# Side-chain recognition between a minibinder and a chemotaxis methylesterase

The target was the bacterial chemotaxis response regulator protein-glutamate methylesterase 2, possibly represented by a single domain.

Target sequence: MKKVRVLIIDDSHVIRDVLTEILNSSPGIEVVGTAEDPLIAREMIKQLNPDVLTLDIEMPRMDGITFLRNLMRLRPMPVVMISALTESNAEVTLTALELGAVDFIAKPSGDTEEGMNDYAEEIIAKVITASKANFKKAE

Starting binder sequence: SPLPYDFDLEAAREIFKSQEKAYEKVVEVFKKAGKPGALEQLKRLEEIWNRIKKRFEEFFKKN

Co-folded model of the target and the binder:
């Protein structure tokens, strides 16, 4: 059974660790790497050839939309956006869907274990579904 | 313009439903805030969403 190979792109080591634990808990998913910035991410995509990216839209030193736009032009592939879904980032989050991201996930409030379990189930499901997008044939 | 990816019809339905739920959460954020100018911001978000929705509708018509 082939696992979905995921690269996580987020400048927060706490978030990278949490997402790694969540995604690796699924028997259908393997996190093959994490990247803290777009230069590292581009190199790791080349070396690891992941099936799906998770991309944090809220990286303060990185323009996630610019990264996504360039990726979709040069090497289109499935991307799931990660967003806190605030008033300030709502438009850019929907713009990412318009640019070709397969989906996005709102970050949980983080207040309860029940909320975190629902979040984990949602992330796993969306990553698996996103892996089914076939960008090579859509071209 | 068309969706930049292709997948089977059932996966496309799952993705669209997921994106629609996410959009609905966005609308809730602005409605709960109740701030001046929120309606104008919601109109801009709705315009983006309508463009996304149209791409899926065209995909479903084709398939």
């Amino acid at each position: 059974m082939k696992k979905v190979r995921v690269l996580i792109i987020d400048d927060s080591h706490v978030i990278r660790d949490v997402l790694t634990e969540i995604l690796n808990s699924s028997p259908g998913i393997e996190v093959v790497g994490t990247a803290e910035d777009p230069l590292i991410a581009r190199e790791m995509i080349k070396q690891l050839n992941p099936d799906v990216l998770t991309l944090d839209i809220e990286m303060p030193r990185m323009d996630g939309i610019t990264f996504l736009r360039n990726l979709m032009r040069l090497r289109p592939m499935p991307v799931v956006m990660i967003s806190a879904l605030t008033e300030s980032n709502a438009e850019v989050t929907l713009t990412a869907l318009e640019l070709g991201a397969v989906d996005f996930i709102a970050k949980p409030s983080g207040d309860t274990e029940e909320g975190m379990n629902d979040y984990a189930e949602e992330i796993i499901a969306k990553v698996i579904t996103a892996s089914k997008a076939n960008f090579k044939k859509a071209e | 313009s068309p969706l930049p990816y292709d997948f089977d019809l059932e996966a496309a339905r799952e993705i669209f439903k997921s994106q629609e739920k996410a959009y609905e959460k966005v609308v809730e954020v602005f409605k709960k805030a109740g701030k001046p100018g929120a309606l104008e911001q919601l109109k801009r978000l709705e315009e983006i969403w309508n463009r996304i929705k149209k791409r899926f509708e065209e995909f479903f018509k084709k398939n």

The 63-residue binder laid an N-terminal loop and two helices against the target. The loop ran beside target residues Ala133 to Phe135, with binder Asp6 hydrogen-bonded to target Asn134, backbone to backbone. The first helix crossed the target's nonpolar Val102, Phe104, Leu97 and Leu94 on its way toward Glu87. The second helix covered the same leucines and paired binder Arg44 and Arg51 with target Glu91 and Glu98, respectively.

All structures and binding changes described here were computed rather than measured. Each variant was compared with the baseline, the best design up to that point, and only substitutions that produced a new baseline were carried forward.

## 1. Glu14Met

Glu14Met, in the first helix, left computed binding about the same. The glutamate had hydrogen-bonded to target Thr129, whereas methionine only grazed Thr129 and Lys132. That bond probably contributed little, as is common where water competes for polar groups.

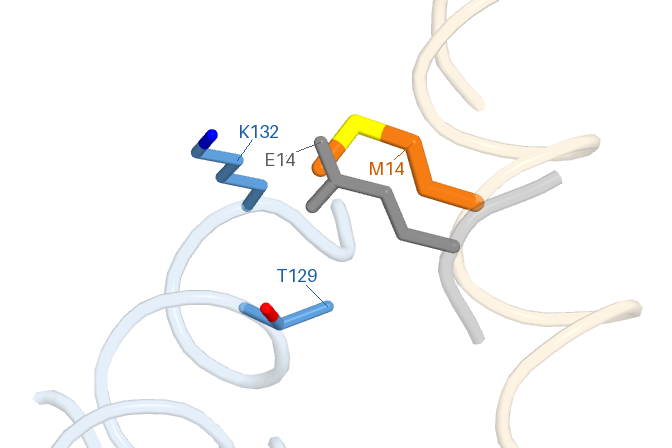
Glu14Met beside target Thr129 and Lys132, with the old side chain in gray, the new one in orange and target residues in blue. These views use one predicted model apiece and draw its polar contacts as dashes; some don't hold up in repeat predictions, and the text doesn't count them.

## 2. Phe7Tyr

The predicted effect of Phe7Tyr was neutral. Either ring rested on target Ala133 from the binder's N-terminal loop, so the added hydroxyl offered no evident advantage. Elsewhere, binder Glu14 gained a salt bridge to target Lys132, while binder Ser18 lost its hydrogen bond to target Lys126.

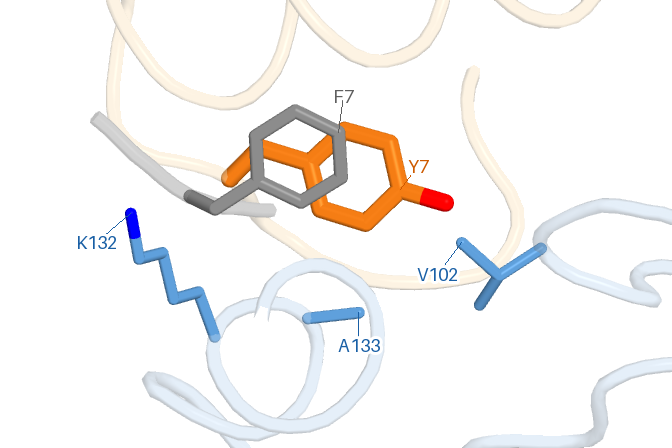
Phe7Tyr with target Val102, Lys132 and Ala133.

## 3. Ile15Val

Ile15Val was neither favored nor disfavored by the calculation. Shortening this first-helix side chain preserved packing against target Val102 but gave up the contact with Thr129, which again appeared dispensable.

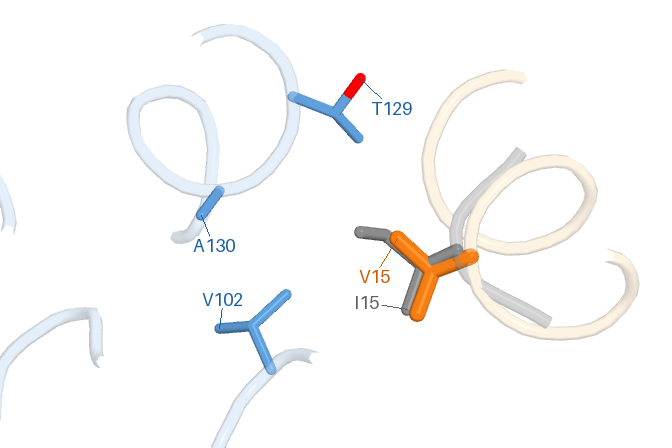
Ile15Val near target Val102, Thr129 and Ala130.

## 4. Lys35Gly

Computed binding held steady with Lys35Gly, in the loop between the helices. Lysine had lain against target Glu87 and formed a salt bridge with it, while glycine made no lasting contact. The charge attraction may have done little more than repay the cost of ordering and desolvating the lysine.

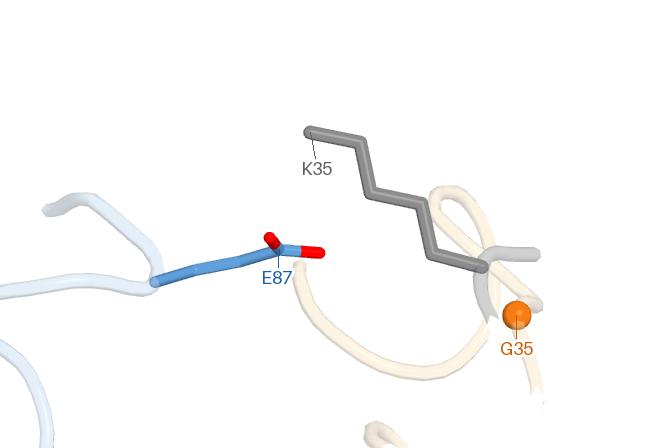
Lys35Gly opposite target Glu87.

## 5. Phe30Val

Phe30Val was predicted to boost binding, and this variant became the baseline. Phenylalanine, late in the first helix, had touched target Glu87 and Ala90, whereas valine reached only Glu87.

Nearby, binder Lys25 now met target Leu85, binder Val26 met target Phe104, and binder Gln41 hydrogen-bonded to the backbone of target Glu87. Binder Tyr5 lost contact with target Val102, and binder Ser18 lost its bond to target Lys126. Removing the bulky ring plausibly let neighboring residues settle more comfortably against the target.

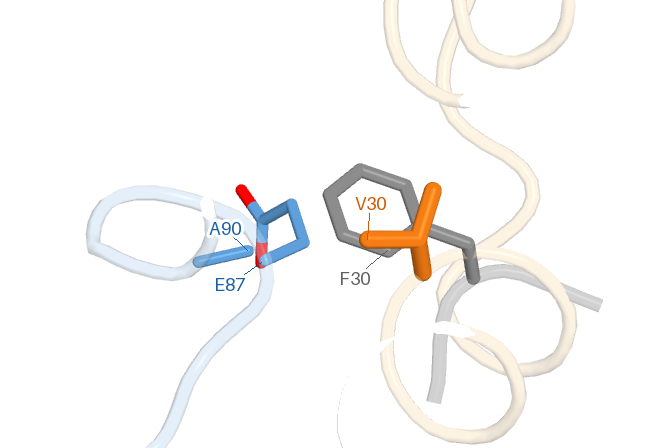
Phe30Val with target Glu87 and Ala90.

## 6. Ile48Val

Ile48Val, in the second helix, brought no appreciable predicted change. Isoleucine had contacted target Glu91, Leu94 and Glu98, and valine retained Leu94 and Glu98. A smaller branched side chain apparently covered the target leucine well enough.

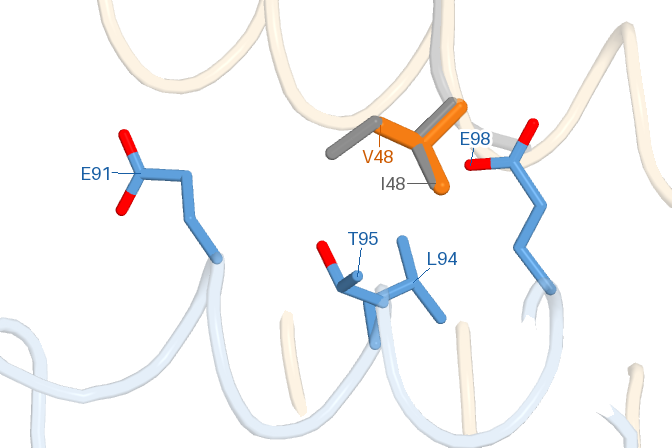
Ile48Val facing target Glu91, Leu94, Thr95 and Glu98.

## 7. Pro4Gly, Lys35Asn and Arg51Tyr

With Pro4Gly, Lys35Asn and Arg51Tyr together, computed binding went down, and the variant was set aside. In the N-terminal loop, proline had brushed target Gly100, Phe135 and Lys136, while glycine brushed only Phe135. Binder Asn35 replaced the salt bridge to target Glu87 with a hydrogen bond, and binder Tyr51 replaced the salt bridge to target Glu98 with packing. Binder Lys25 also left target Leu85.

Removing two positive charges opposite an acidic surface may have been costly, as may loosening the loop with glycine. The loss could not be assigned to any single substitution.

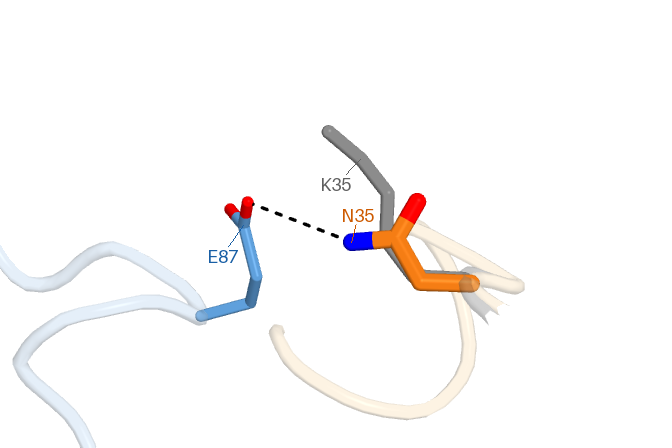
Lys35Asn beside target Glu87.

## 8. Leu45Val

The calculation was indifferent to Leu45Val. From the second helix, leucine had covered target Ala90, Glu91 and Leu94, and valine fell short of Ala90. Binder Val29 picked up target Glu87, while binder Lys25 and Ile48 lost target Leu85 and Glu98, respectively. The site seemed to accept a smaller nonpolar group.

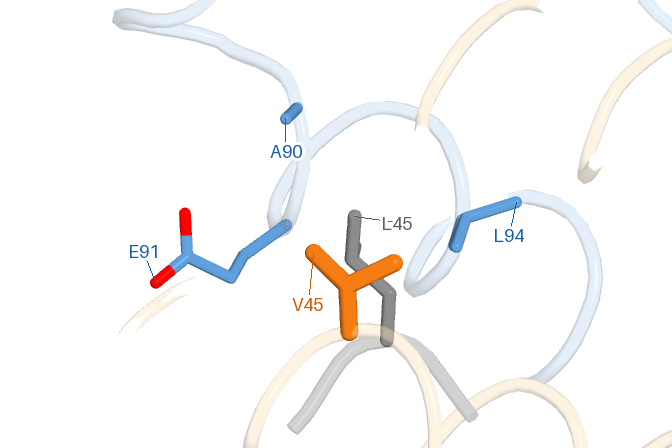
Leu45Val against target Ala90, Glu91 and Leu94.

## 9. Pro4Thr, Phe7Glu and Gln41Phe

Combining Pro4Thr, Phe7Glu and Gln41Phe gave neither a predicted gain nor a loss. Binder Thr4 exchanged proline's glancing contacts for hydrogen bonds to the backbone of target Asn134, but binder Glu7 abandoned target Ala133. In the second helix, Phe41 gave up glutamine's bond to the target backbone and spread over target Glu87, Ala90 and Glu91.

Binder Leu3 also replaced Tyr5 on target Phe135, binder Val29 reached target Glu87, and binder Lys25 left target Leu85. These changes may have offset one another, or each may have mattered little.

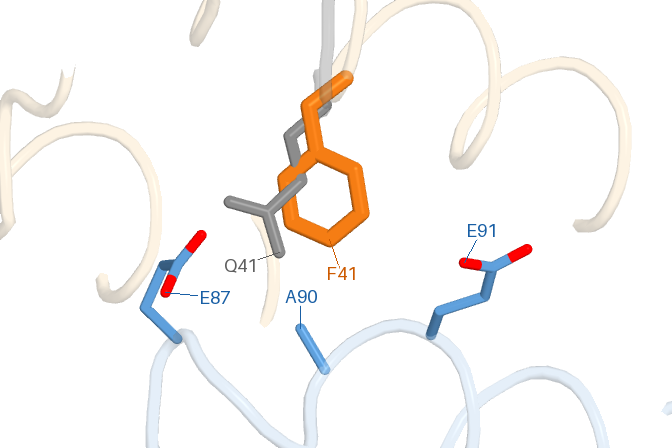
Gln41Phe with target Glu87, Ala90 and Glu91.

## 10. Ala33Asn

Predicted binding was essentially unaltered by Ala33Asn, near the end of the first helix. Alanine had rested on target Glu87, which asparagine only skimmed, suggesting that this peripheral contact carried little weight.

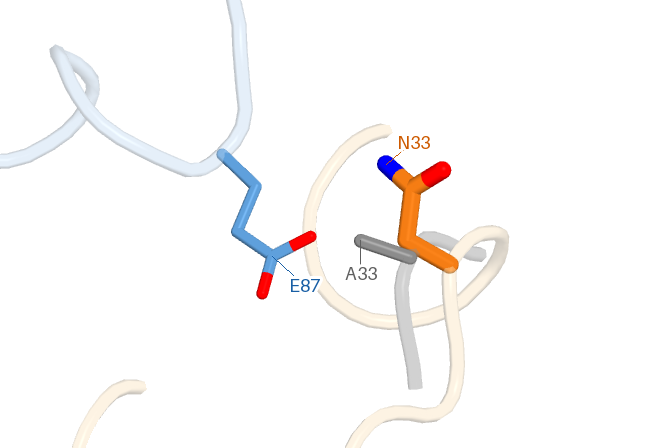
Ala33Asn near target Glu87.

## 11. Gln19His

Gln19His had a neutral predicted effect. Histidine kept this first-helix position against target Leu97 but lost glutamine's hydrogen bond to the backbone of target Val102. New contacts from binder Tyr5 to target Val102 and from binder Val29 to target Glu87 may have compensated, although binder Val26 slipped off target Phe104.

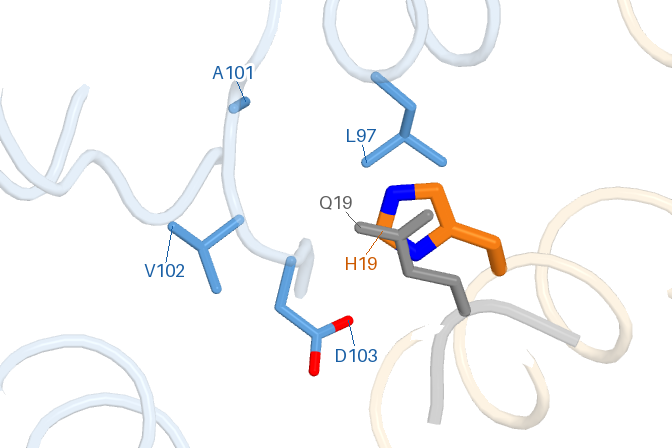
Gln19His among target Leu97, Ala101, Val102 and Asp103.

## 12. Gln41His

After Gln41His, computed binding stayed level. Glutamine had bonded to the backbone of target Glu87 and leaned on Glu91, while histidine both hydrogen-bonded to Glu87 and lay against it. One polar arrangement apparently served as well as the other.

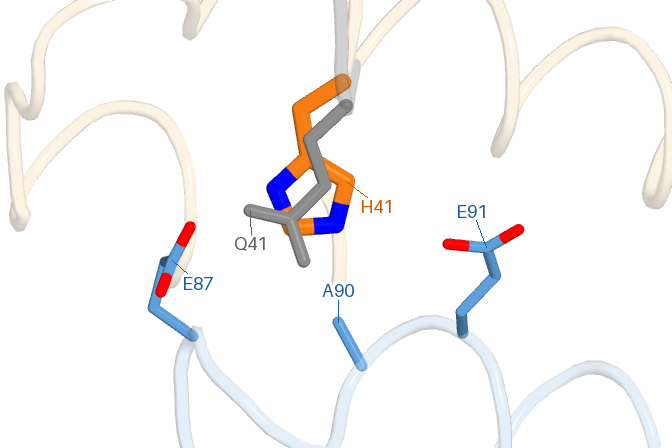
Gln41His beside target Glu87, Ala90 and Glu91.

## 13. Arg51Val

Arg51Val made little difference to predicted binding. The salt bridge from the second helix to target Glu98 gave way to simple packing. Losing this bridge alone therefore seemed insufficient to explain the seventh variant, which placed tyrosine here and changed other positions too.

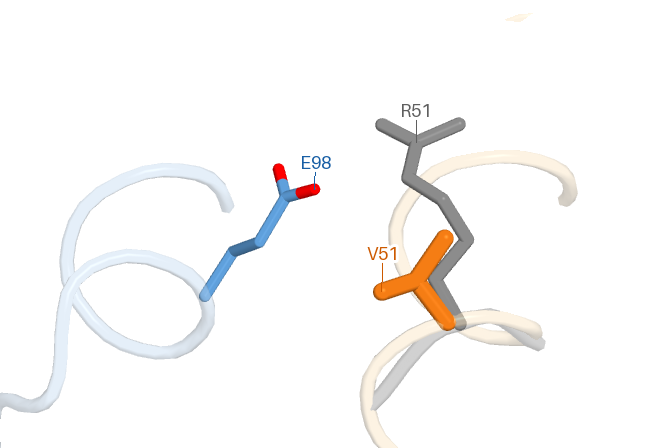
Arg51Val opposite target Glu98.

## 14. Leu45Arg

Leu45Arg caused a large predicted loss and was not retained. Arginine contacted the same target residues as leucine, namely Ala90, Glu91 and Leu94. Around it, binder Val30 and Gln41 lost their packing and hydrogen bond, respectively, with target Glu87, and binder Val26 left target Phe104. New contacts from binder Tyr5, Phe7 and Val29 to target Val102, Lys132 and Glu87, in that order, did not make up the difference.

Since valine was tolerated here, the likely difficulty was fitting a long, charged side chain into a close, largely nonpolar contact. Even with a glutamate nearby, stripping water from a guanidinium group is expensive.

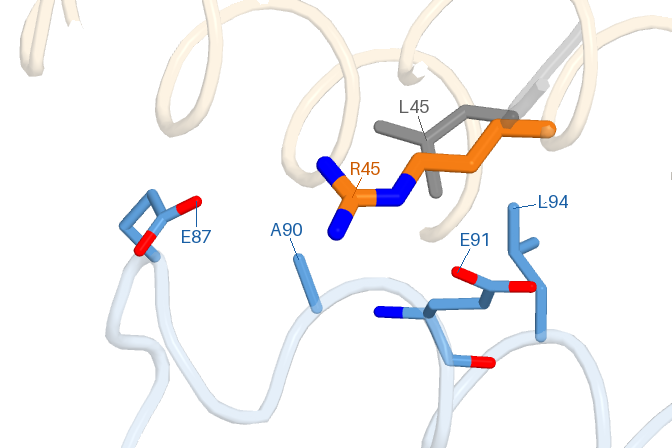
Leu45Arg among target Glu87, Ala90, Glu91 and Leu94.

## 15. Gln41Phe

On its own, Gln41Phe left computed binding near the baseline. The ring kept contact with target Glu91 and added packing on Glu87 and Ala90, but could not form the hydrogen bond to the Glu87 backbone. Broader packing apparently traded evenly for that bond.

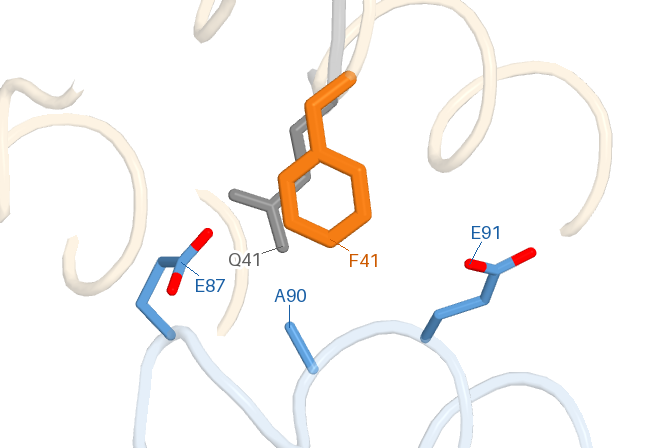
Gln41Phe facing target Glu87, Ala90 and Glu91.

## 16. Phe7Leu, Ala11Thr and Ile15Val

The combination of Phe7Leu, Ala11Thr and Ile15Val was favored by the calculation, and all three entered the baseline. In the binder's loop, Leu7 kept the contact with target Ala133. In its first helix, Thr11 lay on target Lys132 as alanine had, and Val15 held target Val102 while releasing Thr129. Binder Tyr5 regained target Val102, and binder Ile48 lost target Glu98.

These modest contact changes did not clearly explain the gain. Ile15Val alone had been neutral in the starting design, so the other substitutions, or a joint repacking of loop and helix, may have been responsible.

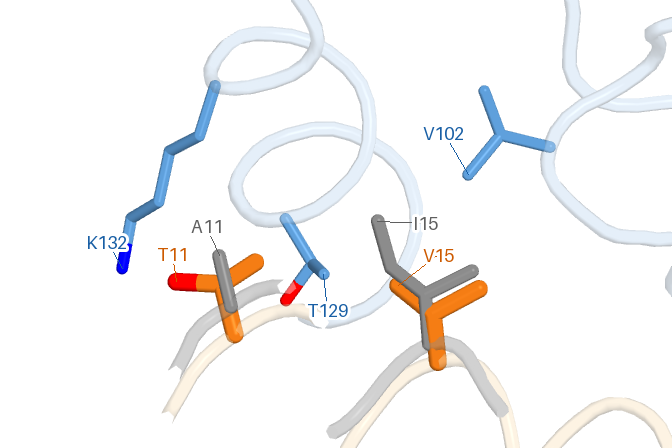
Ile15Val and Ala11Thr with target Val102, Thr129 and Lys132.

## 17. Ala22Ile

Computed binding went up with Ala22Ile, which was kept. From the middle of the first helix, alanine had reached only target Phe104, whereas isoleucine spanned Phe104 and Leu97. The larger hydrocarbon probably filled spare room between these nonpolar residues and shielded them from water. Binder Ser18 also recovered its hydrogen bond to target Lys126, binder Val26 exchanged target Phe104 for Thr93, and binder Val29 met target Glu87.

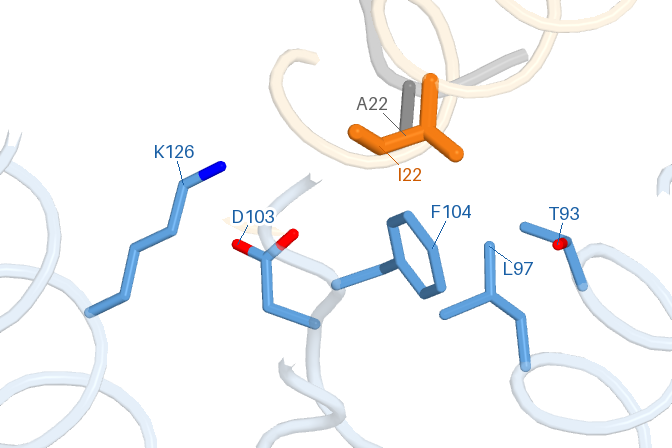
Ala22Ile amid target Thr93, Leu97, Asp103, Phe104 and Lys126.

## The final design and the target's preferences

The best design carried Phe7Leu, Ala11Thr, Ile15Val, Ala22Ile and Phe30Val. Its predicted binding was far better than that of the starting design, and its interface was modelled with confidence.

Final binder sequence: SPLPYDLDLETAREVFKSQEKIYEKVVEVVKKAGKPGALEQLKRLEEIWNRIKKRFEEFFKKN

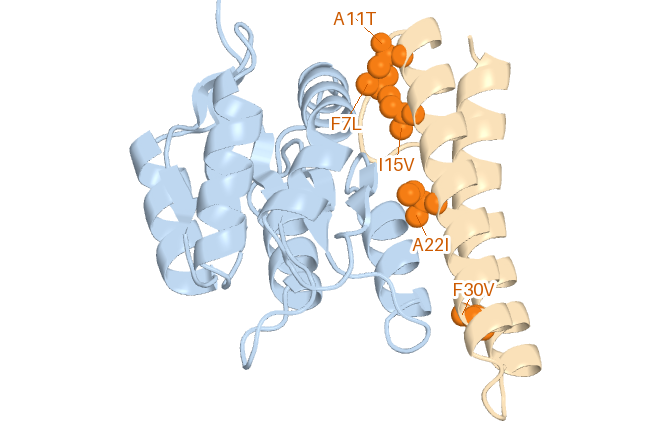
The final complex, with the target in pale blue, the binder in pale orange and side chains that differ from the start as orange spheres.

The predictions favored a nonpolar core with side chains sized to their sites. Binder Ile22, Tyr23, Val26, Leu45, Ile48 and Ile52 covered the target surface formed by Ala90, Leu94, Leu97 and Phe104. On the binder, isoleucine was preferred to alanine at position 22 and valine to phenylalanine at position 30, while valine sufficed at either 45 or 48. Leu7, Thr11 and Val15 were favored as a set, facing target Ala133, Lys132 and Val102.

Around this core, binder Asp6, Ser18, Arg44 and Arg55 supplied polar contacts whose importance was not tested by substitution. Binder position 41 accepted polar or aromatic side chains, and the hydrogen bonds or salt bridges at 14, 19, 35 and 51 could each be given up singly. The predictions argued against combining a glycine at position 4 with the removal of both positive charges facing target Glu87 and Glu98. Most strongly, they disfavored arginine at binder position 45, where a compact aliphatic side chain suited the target.